# Mutating a nanobody against a Flavobacteriaceae sorting domain protein

The target is a secretion system C-terminal sorting domain-containing protein from Flavobacteriaceae.

Target sequence: MEGFSIYPNPVSNNVFTISSASSLEKQVKLYNTVGTLVLDKIVSNKQRINVSHLNAGIYILRVIENNKTATRKLVIK

Starting nanobody, numbered sequentially along the chain: QVQLVESGGGLVQAGGSLKVSCAASGRTISDDDVAWFRQAPGKEREFVSGIILGVITLYADSVKGRFTISRDNTKNTVSLQMDSLKPEDTAVYYCAASDKDDHDIENGKDWDYWGQGTQVTVSS

All structures and binding changes here are computed from modelled interfaces, and none is measured.

## 1. What do I52L and D102G do together?

The pair scores below the starting design, which remains the current lead. In that design, the nanobody's Ile52 in CDR2 rests against the target's Lys73, and Asp102 in CDR3 forms a salt bridge with the target's Arg72. Glycine cannot supply that charge, a plausible cost, but the mutant's pose is uncertain and either mutation could be responsible.

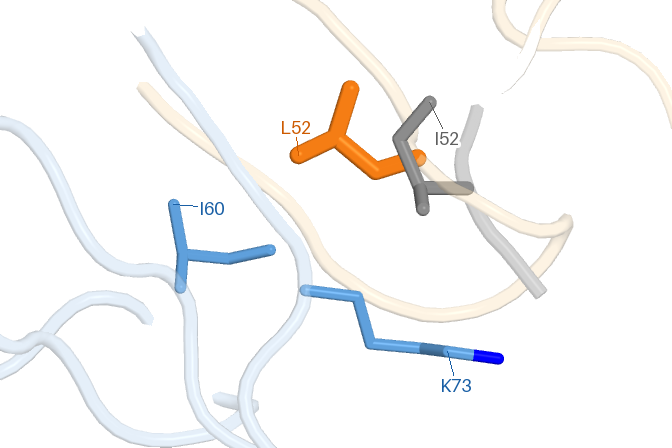
I52L beside the target's Ile60 and Lys73, with the old side chain gray, the new one orange and target residues blue. Dashes in these pictures mark polar contacts in a single prediction; some don't hold up in repeat predictions, and the text doesn't count them.

## 2. How does D101F in CDR3 affect the interface?

D101F is predicted to improve binding and enters the current lead. Asp101 offers a hydrogen bond from its backbone to the target's Lys73. Phe101 keeps this bond and lays its ring against the target's Ile58, Lys73 and Val75. Covering that largely nonpolar strand surface probably outweighs the contact lost between the nanobody's Leu58 and the target's Ile60.

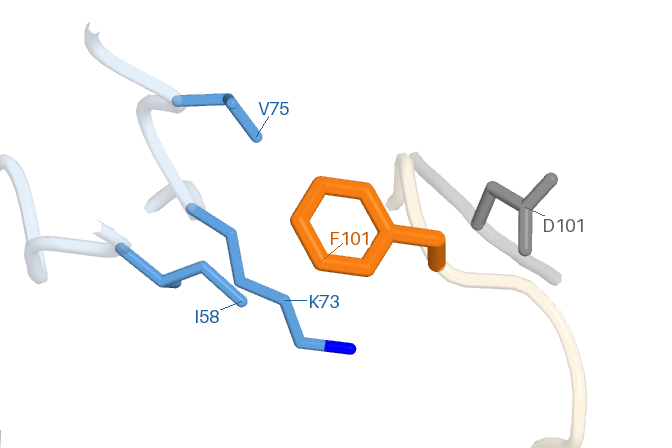
D101F with the target's Ile58, Lys73 and Val75.

## 3. What happens with T28S in CDR1?

The predicted effect is neutral, and the current lead keeps Thr28. Neither threonine nor serine makes a lasting contact with the target here, so removing a methyl group presumably changes little at the interface.

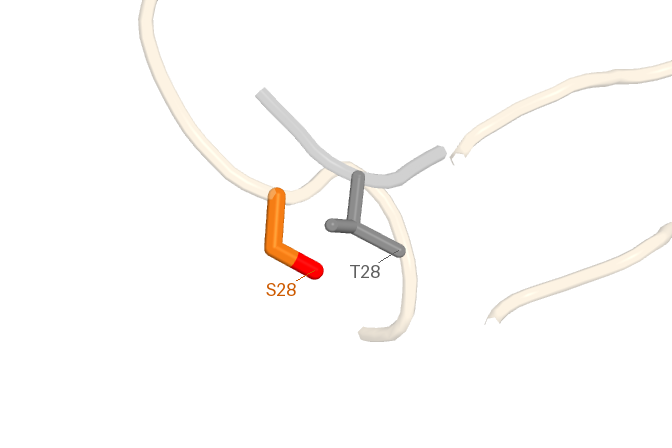
T28S, with no target residue near enough to draw.

## 4. What is the effect of I105V?

This CDR3 mutation is computed to be unfavorable and is dropped. Ile105 makes a main-chain hydrogen bond with the backbone of the target's Thr71 and leans on Thr71 and Arg72. Valine, a carbon shorter, preserves the Thr71 interactions but no longer reaches Arg72. That shortfall may explain the result, even though the nanobody's Asp104 gains contact with Thr71.

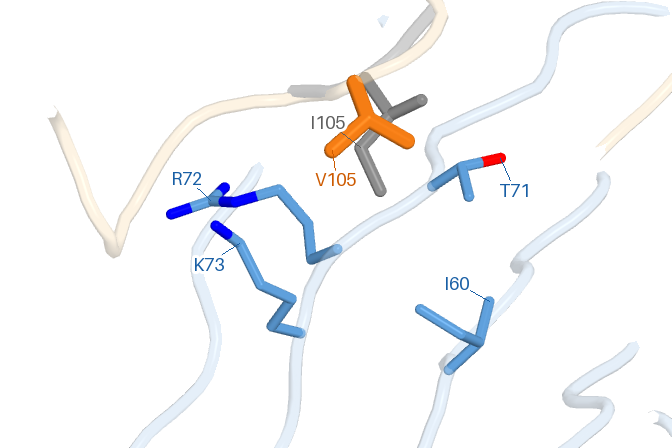
I105V with the target's Ile60, Thr71, Arg72 and Lys73.

## 5. How does the combination of I56P and F101V fare?

It scores far below the current lead, and neither mutation is kept. Ile56 in CDR2 normally sits against the target's Thr33 and Ile60. Proline could distort that loop, while valine at 101 offers much less surface than phenylalanine to the target's Ile58, Lys73 and Val75. With no reliable pose for the mutant, both explanations are tentative.

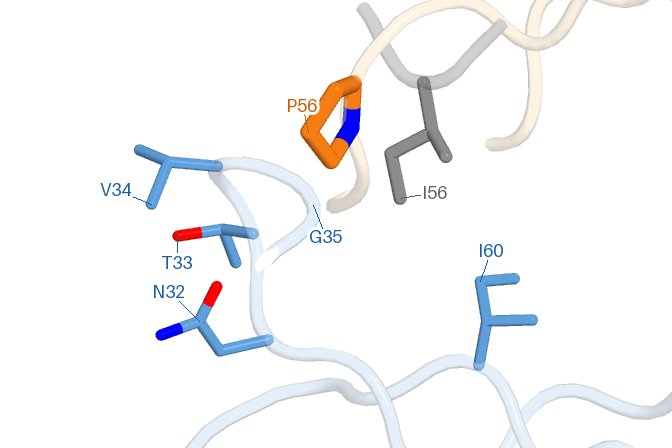
I56P near the target's Asn32, Thr33, Val34, Gly35 and Ile60.

## 6. What comes of lengthening a CDR1 acid with D33E?

The mutant is predicted to bind worse, so Asp33 stays. Aspartate and glutamate both form a salt bridge with the target's Lys73, and the contacts do not explain the difference. The longer chain may simply give up more flexibility to make the same interaction.

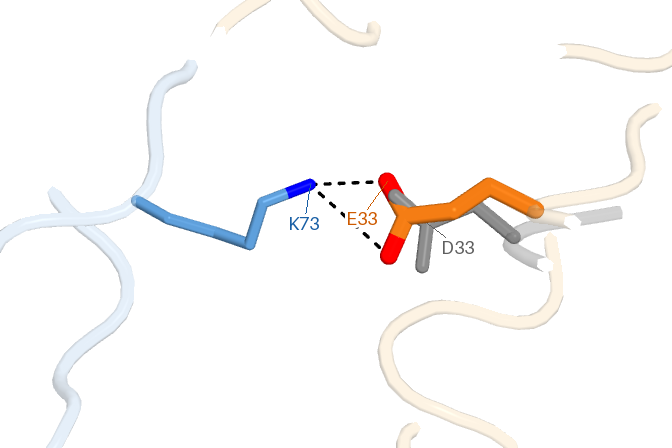
D33E beside the target's Lys73.

## 7. What follows when I52L is paired with F101D?

The predicted effect is negative, and the current lead stands. Leu52 maintains isoleucine's contact with the target's Lys73 and adds Ile60, while the nanobody's Asp33 nestles against Lys73. Asp101, however, only grazes Lys73, without phenylalanine's backbone hydrogen bond or its contacts with the target's Ile58 and Val75. Undoing step 2 is the likely cost, though leucine's share is unknown.

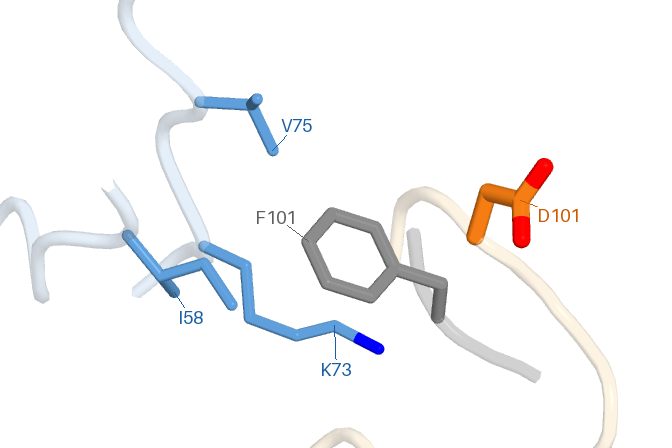
F101D with the target's Ile58, Lys73 and Val75.

## 8. How do F101W and I105Q act in CDR3?

Together they are predicted to impair binding and are set aside. Trp101 retains the interactions with the target's Lys73 and Val75, but both it and the nanobody's Leu53 miss the target's Ile58. Gln105 keeps the Thr71 interactions and trades packing against the target's Arg72 for a hydrogen bond to that residue's backbone. Poorer nonpolar fit at either position could account for the result.

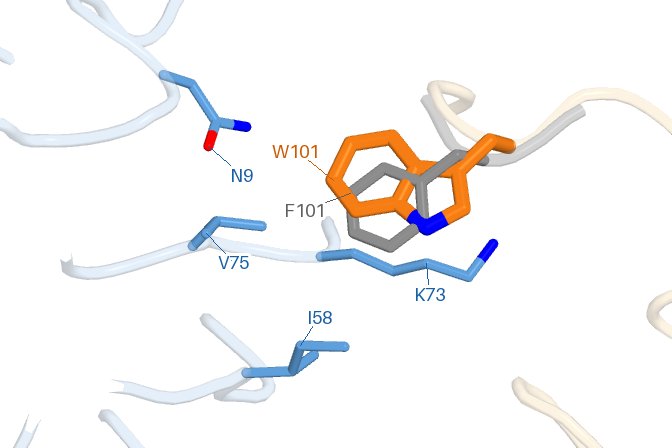
F101W with the target's Asn9, Ile58, Lys73 and Val75.

## 9. What does reversing a charge with D102K do?

D102K is computed to be strongly unfavorable, so the current lead retains Asp102. That aspartate pairs with the target's Arg72, and lysine would put a positive charge near both Arg72 and Lys73. Repulsion in place of attraction is a reasonable inference, although the model cannot place this mutant with confidence.

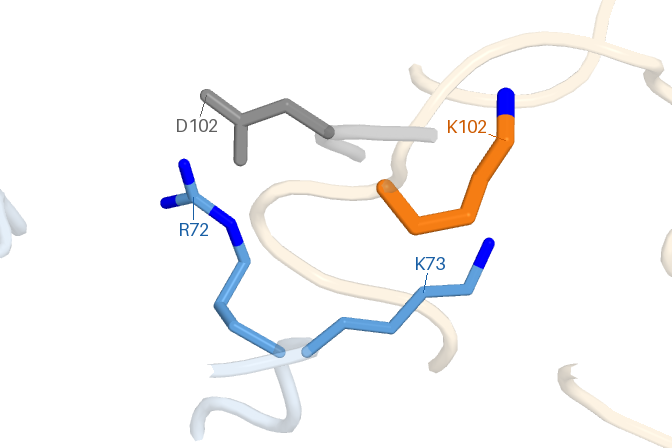
D102K laid onto the earlier design's pose, with the target's Arg72 and Lys73.

## 10. Do L58H and H103Q make a difference?

They score below the current lead and are discarded. The nanobody's residue 58 only brushes the target before and after, as does residue 103. The clearer shifts are elsewhere: Ile56 gains contact with the target's Ile58 and Asp104 with Arg72, while Phe101 loses its backbone hydrogen bond to Lys73. That loss may matter, but it cannot be traced to either mutation.

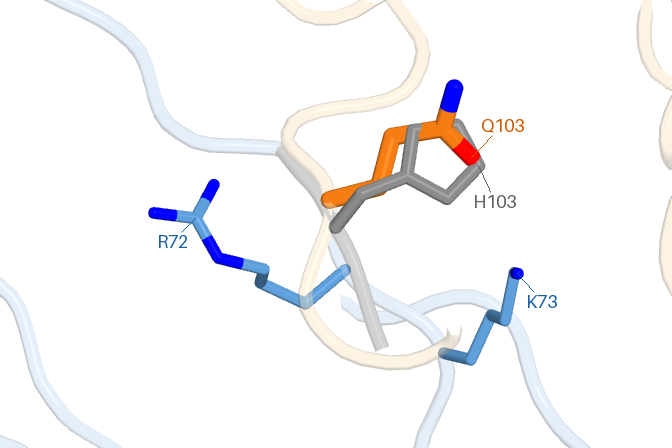
H103Q beside the target's Arg72 and Lys73.

## 11. How does the design respond to E106N?

The mutant is predicted to bind better and becomes the current lead. Glu106 in CDR3 forms a salt bridge with the target's Arg62, and both touches and hydrogen bonds to Thr71. The shorter, neutral Asn106 lies against Thr69 and hydrogen bonds to Thr71, now including its backbone. Meanwhile, Asp61 in the nanobody's framework takes over the bridge to Arg62. The design thus seems to gain a closer fit to the strand while keeping Arg62 paired.

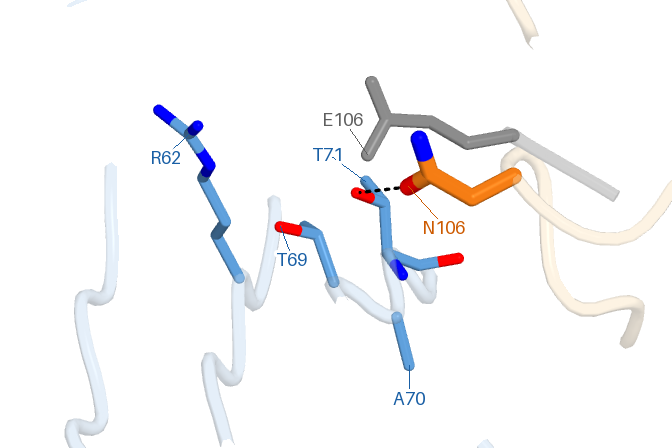
E106N with the target's Arg62, Thr69, Ala70 and Thr71.

## 12. What results from introducing an acid with L53E?

L53E is predicted to impair binding, and Leu53 stays in CDR2. Both side chains lie against the target's Ile58 and Lys73, and glutamate adds a salt bridge to the lysine. However, the nanobody's Asn106 loses its Thr69 contact and its bond to the Thr71 backbone. A charge beside nonpolar Ile58 may also be costly, and with Asp33 already pairing with Lys73, another acid may add little.

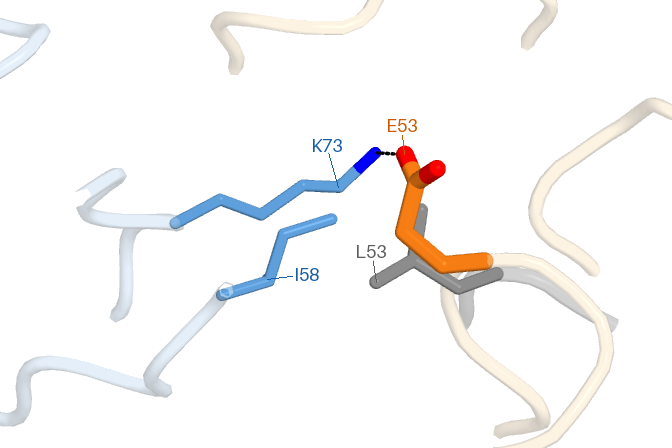
L53E with the target's Ile58 and Lys73.

## 13. Where do F101V and D102E leave the design?

They leave it far below the current lead in predicted binding, and both are dropped. Valine removes the ring that covers the target's Ile58, Lys73 and Val75. Glutamate preserves the charge that pairs with Arg72 but changes its reach. F101V also features in the large decline at step 5, which makes it a suspect, but it is never tested alone and the pose here is unresolved.

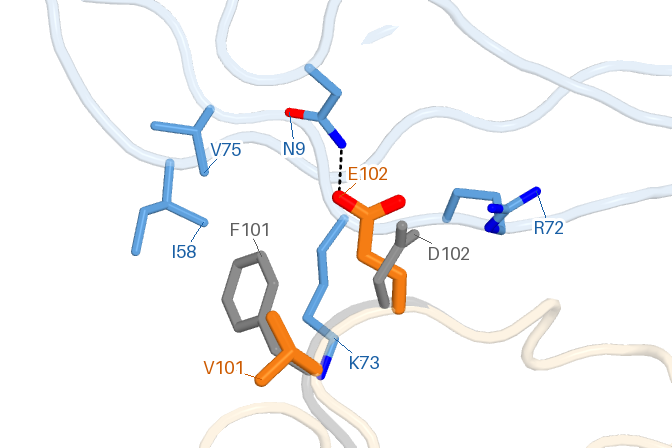
F101V and D102E with the target's Asn9, Ile58, Arg72, Lys73 and Val75.

## 14. What do D99P and H103Y change in CDR3?

The pair is computed to be favorable, and both join the current lead. Position 99 has no consistent target contact as aspartate or proline. His103 only skims the target's Thr71, Arg72 and Lys73, whereas Tyr103 hydrogen bonds through its backbone to Arg72. The nanobody's Lys100 also regains a backbone bond to Lys73. These main-chain gains suggest a better-seated loop, perhaps stiffened by proline, but the credit cannot be divided.

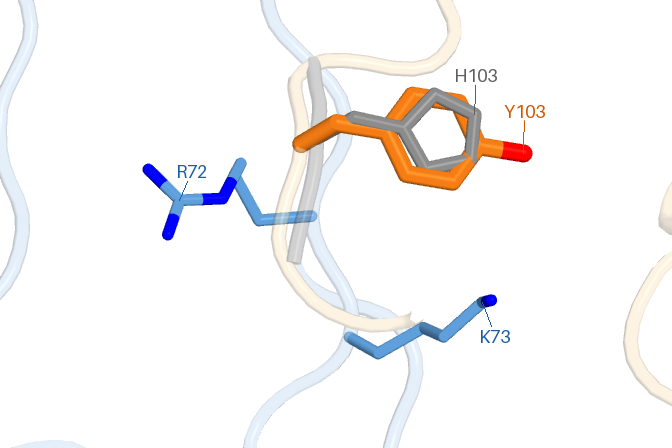
H103Y beside the target's Arg72 and Lys73.

## 15. What is the outcome of I52K with N106S?

This mutant is predicted to bind far worse, leaving the current lead unchanged. Lysine at 52 would put a positive charge where isoleucine meets the target's Lys73. Serine at 106 may be too short to match asparagine's contacts with the target's Thr69 and Ala70 and its hydrogen bonds to Thr71. No dependable pose emerges to distinguish these possibilities.

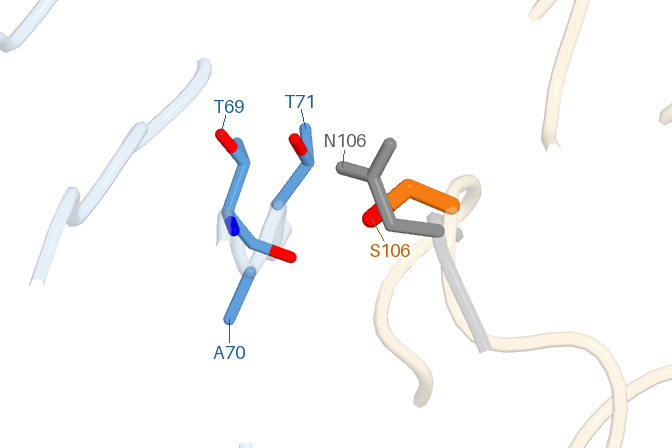
N106S laid onto the earlier design's pose, with the target's Thr69, Ala70 and Thr71.

## 16. How do T28S, V55D and I56V behave together?

The trio scores above the current lead and is carried forward. Positions 28 and 55 make no persistent target contact before or after. In CDR2, Val56 keeps isoleucine's contact with the target's Thr33 but gives up Ile60. The contacts do not explain the gain. T28S alone is neutral in step 3, which hints at the CDR2 mutations without singling out either.

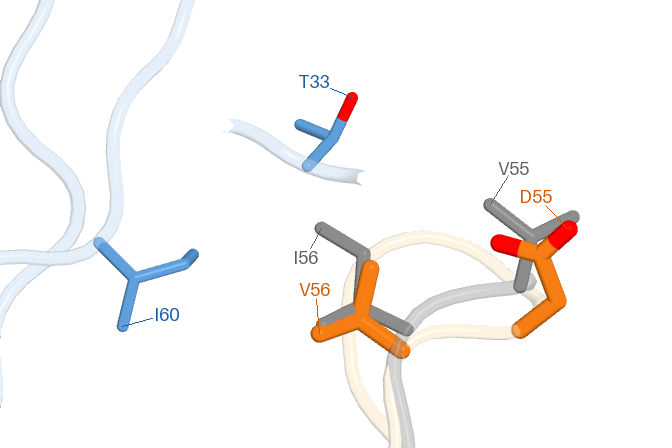
I56V and V55D with the target's Thr33 and Ile60.

## Which design comes out on top?

The design from step 16 is the overall best, carrying T28S, V55D, I56V, D99P, D101F, H103Y and E106N. It scores far above the start, and its interface is predicted with confidence.

Final nanobody: QVQLVESGGGLVQAGGSLKVSCAASGRSISDDDVAWFRQAPGKEREFVSGIILGDVTLYADSVKGRFTISRDNTKNTVSLQMDSLKPEDTAVYYCAASPKFDYDINNGKDWDYWGQGTQVTVSS

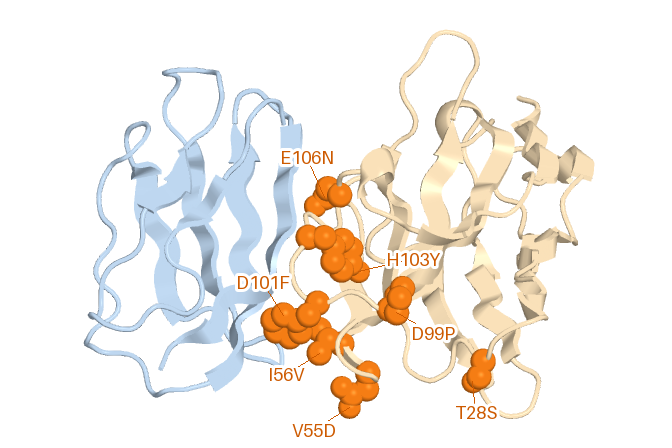
The final complex, with the target pale blue, the nanobody pale orange and side chains that differ from the start as orange spheres.

## What does this target want from a binder?

The predictions favor a CDR3 that runs along the target's strand from Thr69 to Lys73. Hydrogen bonds come from the backbones of the nanobody's residues 100, 101, 103 and 105, and from the side chains of Asp104 and Asn106. The best-supported gains are phenylalanine at 101, covering the target's Ile58, Lys73 and Val75, and a compact amide at 106, beside Thr69, Ala70 and Thr71. Isoleucine is preferred to valine at 105.

The modelled interface pairs the target's positive charges with short acids: Asp33 with Lys73, Asp102 with Arg72 and Asp61 with Arg62. CDR2 supplies nonpolar side chains, with Ile52 against the target's Lys73, Leu53 against Ile58 and Lys73, and Val56 against Thr33. Pro99, Tyr103, Asp55 and Val56 are supported only in combination.

The predictions argue most clearly against a positive charge at 102, and also against glutamate at 33 or 53 and aspartate at 101. Valine or tryptophan at 101, lysine at 52 and proline at 56 appear only in unfavorable combinations, so they warrant caution. An added salt bridge is not enough in itself, as L53E shows, and the favored designs combine charge pairing with nonpolar coverage and close backbone bonding.